Antibody Fv variants against a DsrE/DsrF-like protein

The target is a DsrE/DsrF-like family protein from Pseudomonadota.

Target sequence: MKKLLTTSVLAVALMSPMMVSASEAVDKVLITLTSSEQQTRGMAMVLGNMMQAKGAKVSVLLCDTAGDMALKGHTSEPLKPKDVTPEQLMQKLISGGAKVDVCALYLPNKGVGTDALLSGIGAAKPPVMAAALIDADTRVFNF

Starting Fv, numbered sequentially along each chain: VH: EVTLKESGPALVKPTQTLTLTCTFSGFSLGAVLVRVGWIRQPPGKALEWLANINAEDYKSYNPSLKNRLTISKDTSKNQVVLTMTNMDPVDTATYYCAREEDFKFDVWGQGTMVTVSS VL: DIQMTQSPSSLSASVGDRVTITCLASEDIYGELAWYQQKPGKAPKLLIYAASKLQSGVPSRFSGSGSGTDYTLTISSLQPEDFATYYCQQGLASPTTFGGGTKVEIK

A model of the two together, with the target as the first chain:
């Protein structure tokens, strides 16, 4: 009936039991990032990299001012303790196979084209974003 | 092939300033999470990190030596330069430059021995 | 600063022995640990990163494990070319710091 209502990791270990462990990490993660705050951007990227290191398939959607992180030439202040920027952590996440896109409204409202984006970053289409947000096997985190 | 090579004086007198140059090839400083760092090793002792620099000119220094260290780069020459002031005999060490990739040192120069004595 | 304490400071072993070296961090480093091998007169060489990942070109007899503050380098069957000094390094926080080293000698 309402399979979507039971998407919590709570986990039901009744099926092919070793395919999905009820107490194990989810397979797919979508991070949505809208914040203009440096530590919020940094923490989102730290957690993204850590989840990827644990085997999750990580995707990132950059919206509003956070889309600026995807622009060629964009820089920001390094964060302790590693003296690293959120943008550098994002590039590490991409290098590990993560899909990073800007929200569909970003480019036209910023007044730039896709040639302004860092290599490997595109613009997500609204139907694709909506499908990812309601996917029963994807955990979504908003920052 | 990724290489780094240190150059500078082998002998420095106490109170003088040491200047070391790292010349590297085979990689871009602008690559993901890439920095060039300096590490020293006194004879028979452990490794000590000194400083690093990345393509955007972000610099980090070992706090215990921060007032004595300056790091800079010349991207057109593929060089990174370390300057250390007020040298003392305890600073006698082999000085390495190394590529830091994702917070670890994956390629090292051969090192240069610097002796500080009268 | 995060202090890294290695033990033992030295050990003697025979070819074919299983060797383990321990590195303790003064606080949780969340697996941000690397191991290096250094032979006399040579620069260090990266062996293991992220606590357990083998660097390209490093023989599979080397392995790393651990979490939190406690980390271990293992050489499953010691070879003549493995007699060297081994260092751990934490990559969590600036300044990055190294252990005091473990010298592995032939018995």
């Amino acid at each position: 009936m309402k399979k979507l209502l039971t998407t919590s990791v709570l986990a039901v270990a009744l099926m092919s039991p070793m395919m999905v462990s009820a107490s194990e990490a989810v397979d797919k993660v979508l991070i949505t990032l809208t914040s203009s705050e440096q530590q919020t951007r940094g923490m989102a990227m730290v957690l993204g990299n850590m989840m990827q290191a644990k085997g999750a398939k990580v995707s990132v959607l950059l919206c509003d001012t956070a889309g600026d992180m995807a622009l060629k030439g964009h820089t920001s202040e390094p964060l302790k303790p590693k003296d690293v920027t959120p943008e550098q952590l994002m590039q590490k996440l991409i290098s590990g196979g993560a899909k990073v896109d800007v929200c569909a409204l970003y480019l036209p409202n910023k007044g730039v084209g896709t040639d302004a984006l860092l290599s490997g970053i595109g613009a997500a289409k609204p139907p694709v974003m909506a499908a990812a947000l309601i996917d029963a096997d994807t955990r979504v985190f908003n920052f | 092939e990724v290489t780094l090579k240190e150059s500078g004086p082998a002998l420095v007198k106490p109170t003088q300033t040491l200047t070391l140059t790292c010349t590297f090839s085979g990689f871009s400083l602008g690559a993901v999470l890439v920095r060039v760092g300096w590490i020293r090793q006194p004879p028979g002792k452990a490794l000590e990190w000194l400083a690093n620099i990345n393509a955007e000119d972000y610099k980090s220094y070992n706090p215990s030596l921060k007032n004595r260290l300056t790091i800079s780069k010349d991207t057109s020459k593929n060089q990174v330069v370390l300057t250390m002031t007020n040298m003392d005999p305890v600073d006698t060490a082999t000085y390495y430059c190394a590529r830091e990739e994702d917070f670890k040192f994956d390629v090292w120069g051969q090192g240069t021995m610097v002796t500080v004595s009268s | 600063d995060i202090q890294m304490t290695q033990s033992p400071s030295s050990l003697s072993a025979s070819v074919g022995d299983r060797v383990t070296i321990t590195c303790l961090a003064s606080e949780d480093i969340y697996g941000e640990l690397a191991w290096y091998q250094q032979k006399p007169g040579k620069a260090p060489k990266l062996l293991i990163y992220a606590a357990s990942k083998l660097q390209s070109g490093v023989p599979s007899r080397f392995s790393g494990s651990g979490s939190g503050t406690d980390y271990t380098l293992t050489i499953s069957s010691l070879q003549p070319e493995d007699f060297a000094t081994y260092y751990c390094q934490q990559g969590l926080a600036s300044p990055t710091t190294f252990g005091g080293g473990t010298k592995v000698e032939i018995k």

All structures and binding effects here are computed predictions, not experimental measurements.

The first step changes heavy-chain Val32 to Ala in CDR-H1. With this substitution, the Fv is predicted to bind worse. Valine rests against Gln91 and Lys92 on a target helix, whereas the alanine variant cannot be placed reliably. Its single methyl group probably covers too little of that surface.

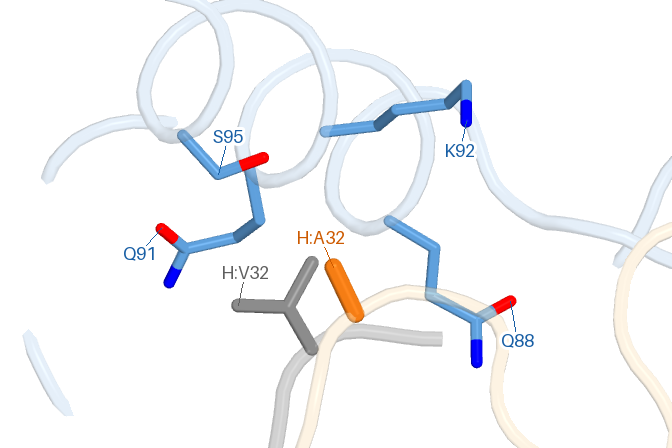
Heavy-chain Val32 to Ala near target Gln91 and Lys92, with the old side chain gray, the new one orange and target residues blue. In every panel, a dashed line is a polar contact in that particular model; the text counts only contacts that most of the models share.

The second step pairs heavy-chain Glu56 to Asn in CDR-H2 with light-chain Glu32 to Asp in CDR-L1. In this variant, the predicted hold on the target is far weaker, and no dependable pose emerges. Glu56 only grazes target Thr75 and Gln88, while Glu32 forms a salt bridge with target Lys82. Shortening the bridging acid is a plausible cause, but the two effects cannot be separated.

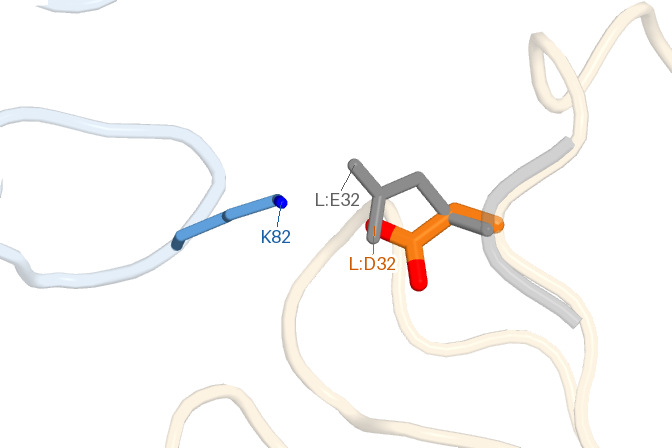
Light-chain Glu32 to Asp beside target Lys82, with the variant laid onto the earlier design's pose.

Next comes heavy-chain Phe103 to Tyr in CDR-H3. This variant is predicted to perform far worse than the working design, still the starting sequence. The phenyl ring lies against target Lys82 and Val84, and with tyrosine the binding mode becomes uncertain. The site may lack room or a hydrogen-bond partner for the added hydroxyl.

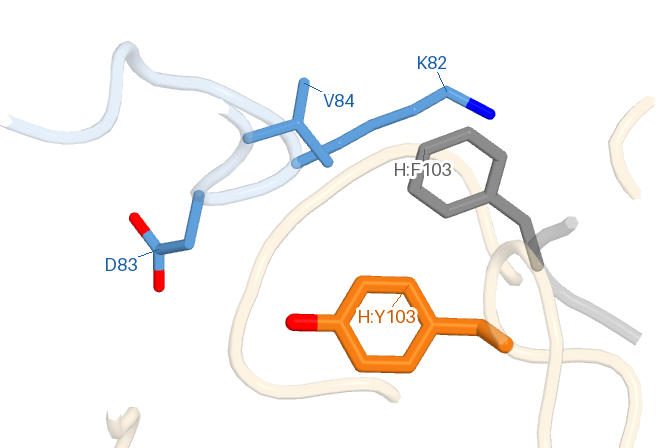
Heavy-chain Phe103 to Tyr with target Lys82, Asp83 and Val84.

If light-chain Leu92 is changed to Tyr in CDR-L3, the Fv is expected to bind better. Leucine only brushes target Pro81 and Lys82, while tyrosine settles against Pro81, a common pairing of aromatic and proline rings. That contact may help, though it need not be the whole explanation, and heavy-chain Arg35 meanwhile loses its hydrogen bond to the target's Lys82 backbone. Tyr92 joins the working design.

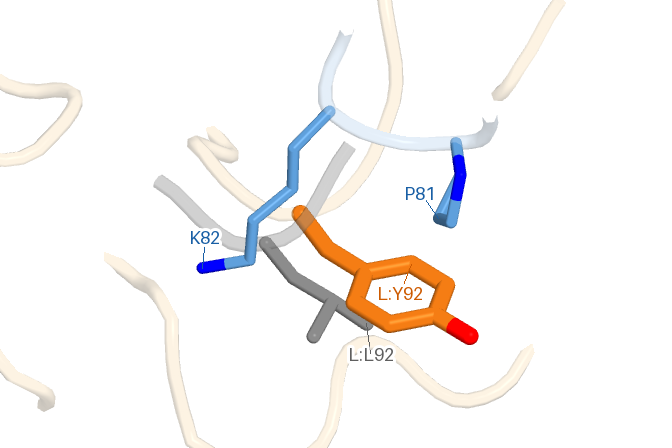
Light-chain Leu92 to Tyr beside target Pro81 and Lys82.

With heavy-chain Tyr58 to His in CDR-H2, the modelled hold is stronger. Histidine keeps tyrosine's hydrogen bond to the backbone of target Ser76 and its contact with Pro78, but gives up Thr85. Nearby, heavy-chain Glu56 now leans on target Thr75 and hydrogen-bonds to Gln88, so the smaller ring may let the loop seat more closely. His58 is carried forward.

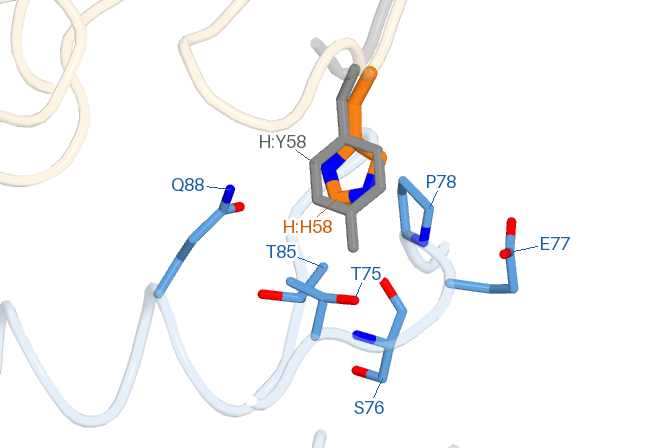
Heavy-chain Tyr58 to His among target Thr75, Ser76, Pro78, Thr85 and Gln88.

The sixth step, heavy-chain Leu33 to Val in CDR-H1, is computed to perform far worse than the working design. Leucine contacts target Lys92, and the valine variant finds no convincing placement. Both are hydrophobic, but valine is shorter and branches nearer the backbone, so it probably cannot fill the same space.

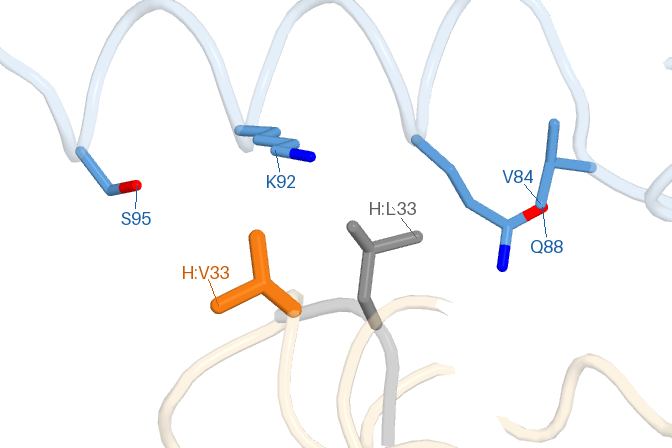
Heavy-chain Leu33 to Val with target Val84, Gln88, Lys92 and Ser95.

If light-chain Tyr92 is changed to Asp, the Fv is predicted to bind about equally well. Aspartate only skims target Pro81 and Lys82, but light-chain Glu32 gains close contact with Lys82, which may offset the loss of the ring against Pro81. An aromatic residue therefore seems optional here. The working design keeps tyrosine.

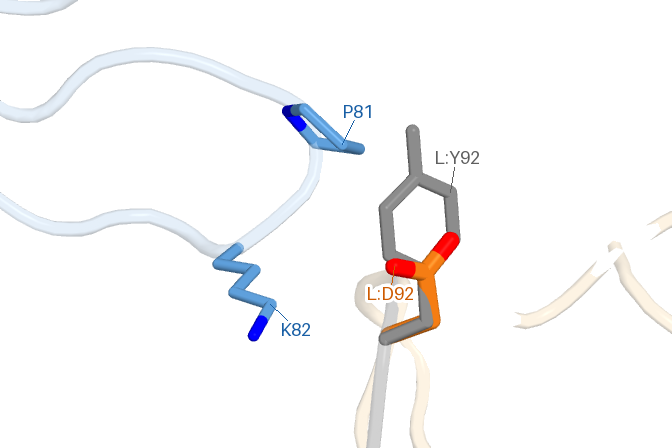
Light-chain Tyr92 to Asp beside target Pro81 and Lys82.

In the heavy-chain Glu101 to His variant, the predicted hold is essentially unchanged. Although this position belongs to CDR-H3, neither side chain makes a lasting contact with the target, which probably explains why removing the negative charge matters so little. Glu101 stays.

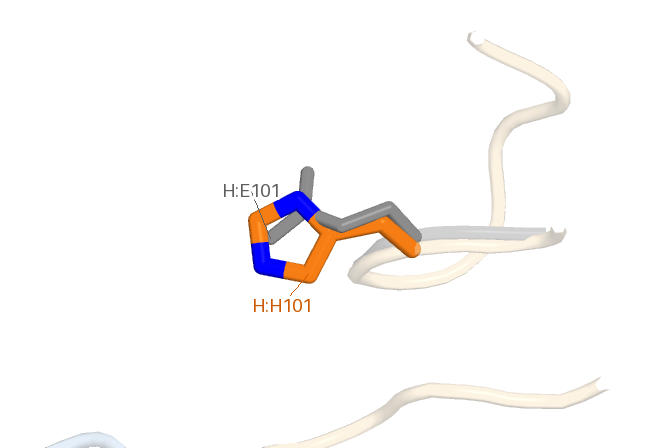
Heavy-chain Glu101 to His, with no target residue near enough to be drawn.

The ninth step combines heavy-chain Asn54 to Asp in CDR-H2 with light-chain Ser94 to Tyr in CDR-L3. The variant is predicted to outperform the working design. Where Asn54 hardly reaches target Gln88, the aspartate accepts a hydrogen bond from it, and heavy-chain Arg35 also gains one with Gln88. Tyr94 preserves the backbone-to-backbone hydrogen bond with target Pro81 and trades serine's hydrogen bond to Asp83 for packing against Lys82 and Asp83. Light-chain Ala93 also picks up contact with target Pro81. Either the polar network or the broader cover of the target loop could be responsible, and both substitutions are carried forward.

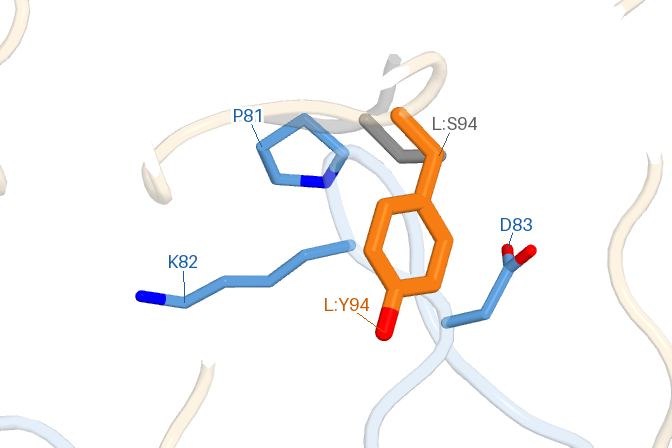
Light-chain Ser94 to Tyr with target Pro81, Lys82 and Asp83.

If heavy-chain Phe103 is changed to Ile, the Fv is expected to bind far worse. Isoleucine still touches target Lys82 but no longer Val84. Heavy-chain Asp102 gains a salt bridge to target Lys82 while losing its packing against Lys92, and heavy-chain Arg35 lets go of target Gln88. Hydrophobic character alone seems insufficient, perhaps because the ring also helps position its neighbours.

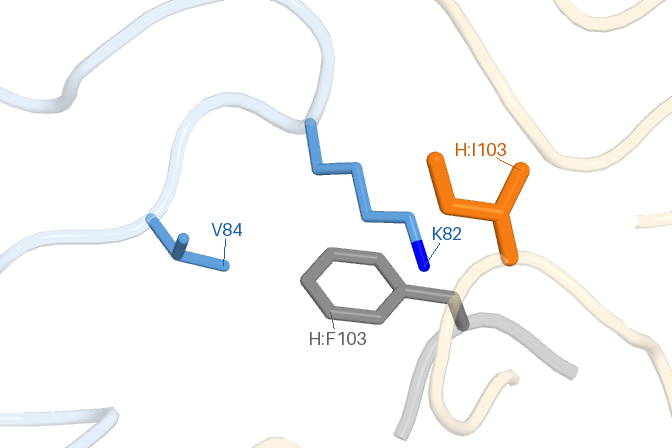
Heavy-chain Phe103 to Ile beside target Lys82 and Val84.

The next step repeats heavy-chain Leu33 to Val on the updated working design. The modelled hold is again far weaker. Leucine's contact with target Lys92 gives way to an ill-defined complex, suggesting that the gains elsewhere do not make up for a shorter side chain here.

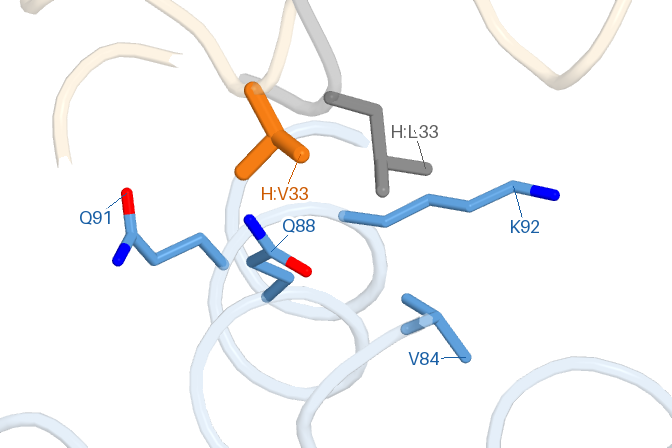
Heavy-chain Leu33 to Val with target Val84, Gln88, Gln91 and Lys92.

The heavy-chain Phe103 to Leu variant is predicted to fall far below the working design. Like isoleucine, leucine keeps target Lys82 and loses Val84, with the same changes at heavy-chain Asp102 and Arg35. In addition, heavy-chain His58 loses its hydrogen bond to the target's Ser76 backbone. Neither branched shape appears able to stand in for the flat ring.

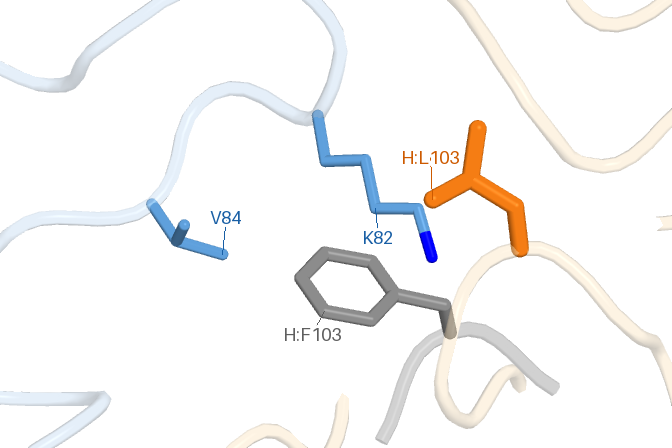
Heavy-chain Phe103 to Leu beside target Lys82 and Val84.

If heavy-chain Phe103 is changed to Glu, predicted binding is far worse, and the Fv has no trustworthy position on the target. An acid might seem a natural partner for target Lys82, but the lysine's hydrocarbon stem and Val84 offer a nonpolar surface, where burying a carboxylate is probably costly.

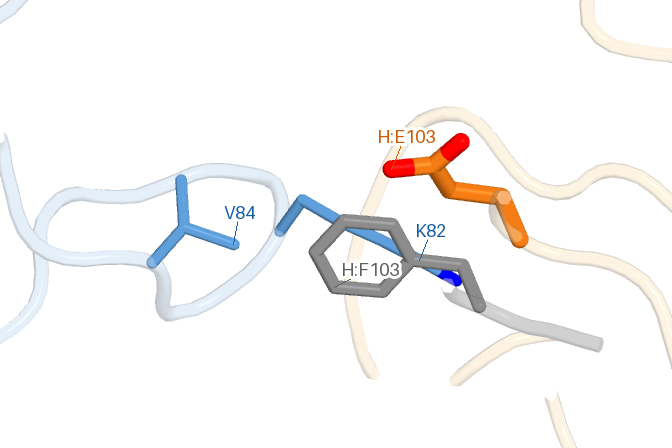
Heavy-chain Phe103 to Glu beside target Lys82 and Val84.

When heavy-chain Val32 to Ala is made in the current background, the computed hold is weaker. This time the complex can be interpreted: alanine retains contact with target Gln91 but loses Lys92. That supports the idea that valine's bulk lets it span both helix residues.

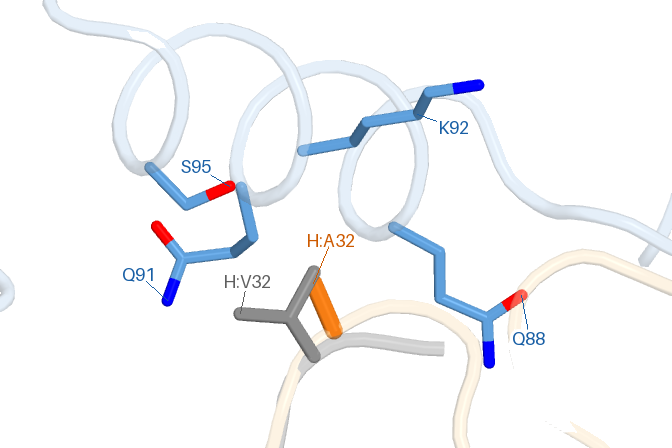
Heavy-chain Val32 to Ala with target Gln88, Gln91, Lys92 and Ser95.

Heavy-chain Arg35 to Tyr, in CDR-H1, is predicted to perform far worse than the working design. Arginine hydrogen-bonds to both the backbone of target Asp83 and to Gln88, whereas the tyrosine variant has no clear binding mode. A rigid ring with one hydroxyl is unlikely to replace a long, flexible side chain with several donors.

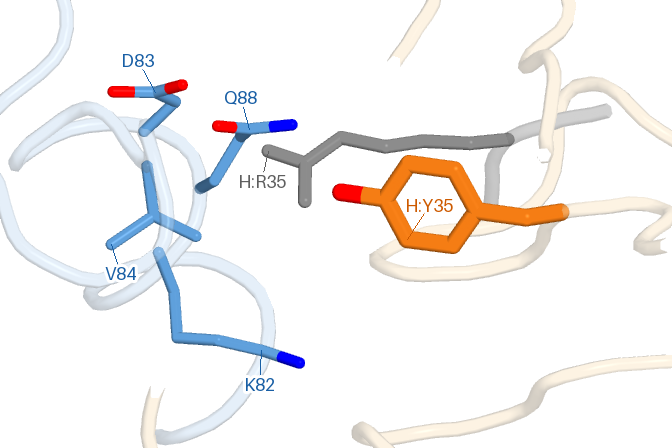
Heavy-chain Arg35 to Tyr among target Lys82, Asp83, Val84 and Gln88.

The sixteenth step combines heavy-chain Arg35 to Trp with light-chain Tyr92 to Ile. With both made, the Fv is expected to bind far worse. The pose is too uncertain to show what replaces arginine's bonds to target Asp83 and Gln88, or tyrosine's contact with Pro81. The earlier single substitutions make the loss of arginine the likelier cause, but this pair does not isolate it.

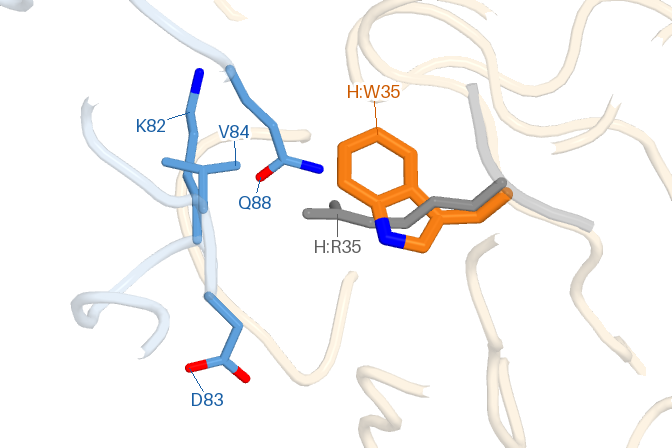
Heavy-chain Arg35 to Trp among target Lys82, Asp83, Val84 and Gln88.

The best design is the one from the ninth step, carrying heavy-chain Asn54 to Asp and Tyr58 to His with light-chain Leu92 to Tyr and Ser94 to Tyr. It is predicted to bind far better than the start, and its interface is modelled with confidence.

Final sequence: VH: EVTLKESGPALVKPTQTLTLTCTFSGFSLGAVLVRVGWIRQPPGKALEWLANIDAEDHKSYNPSLKNRLTISKDTSKNQVVLTMTNMDPVDTATYYCAREEDFKFDVWGQGTMVTVSS VL: DIQMTQSPSSLSASVGDRVTITCLASEDIYGELAWYQQKPGKAPKLLIYAASKLQSGVPSRFSGSGSGTDYTLTISSLQPEDFATYYCQQGYAYPTTFGGGTKVEIK

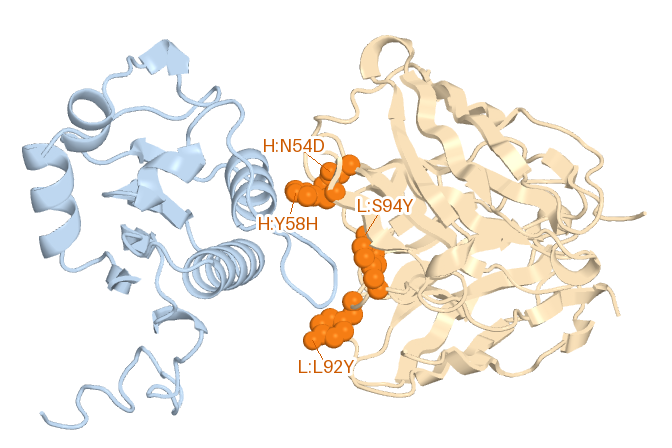
The whole final complex, with the target pale blue, the Fv pale orange and side chains that differ from the start as orange spheres.

Against this target, the predictions favor a binder that grips both the loop from Pro81 to Val84 and the helix bearing Gln88, Gln91 and Lys92. The clearest demands fall on the heavy chain: an unmodified phenyl ring at 103 across target Lys82 and Val84, arginine at 35 to link loop and helix, and valine at 32 and leucine at 33 to cover the helix. The favored design also keeps an acid at each target lysine, heavy-chain Asp102 for Lys92 and light-chain Glu32 for Lys82, though neither is tested alone.

Around that core, the predictions prefer histidine to tyrosine at heavy-chain 58, and favor heavy-chain Asp54 and light-chain Tyr94 as a pair. Light-chain 92 accepts tyrosine or aspartate, and heavy-chain 101 glutamate or histidine. They argue against shortening heavy-chain 32 or 33, putting an aromatic residue at heavy-chain 35, or replacing heavy-chain Phe103, even with something as similar as tyrosine.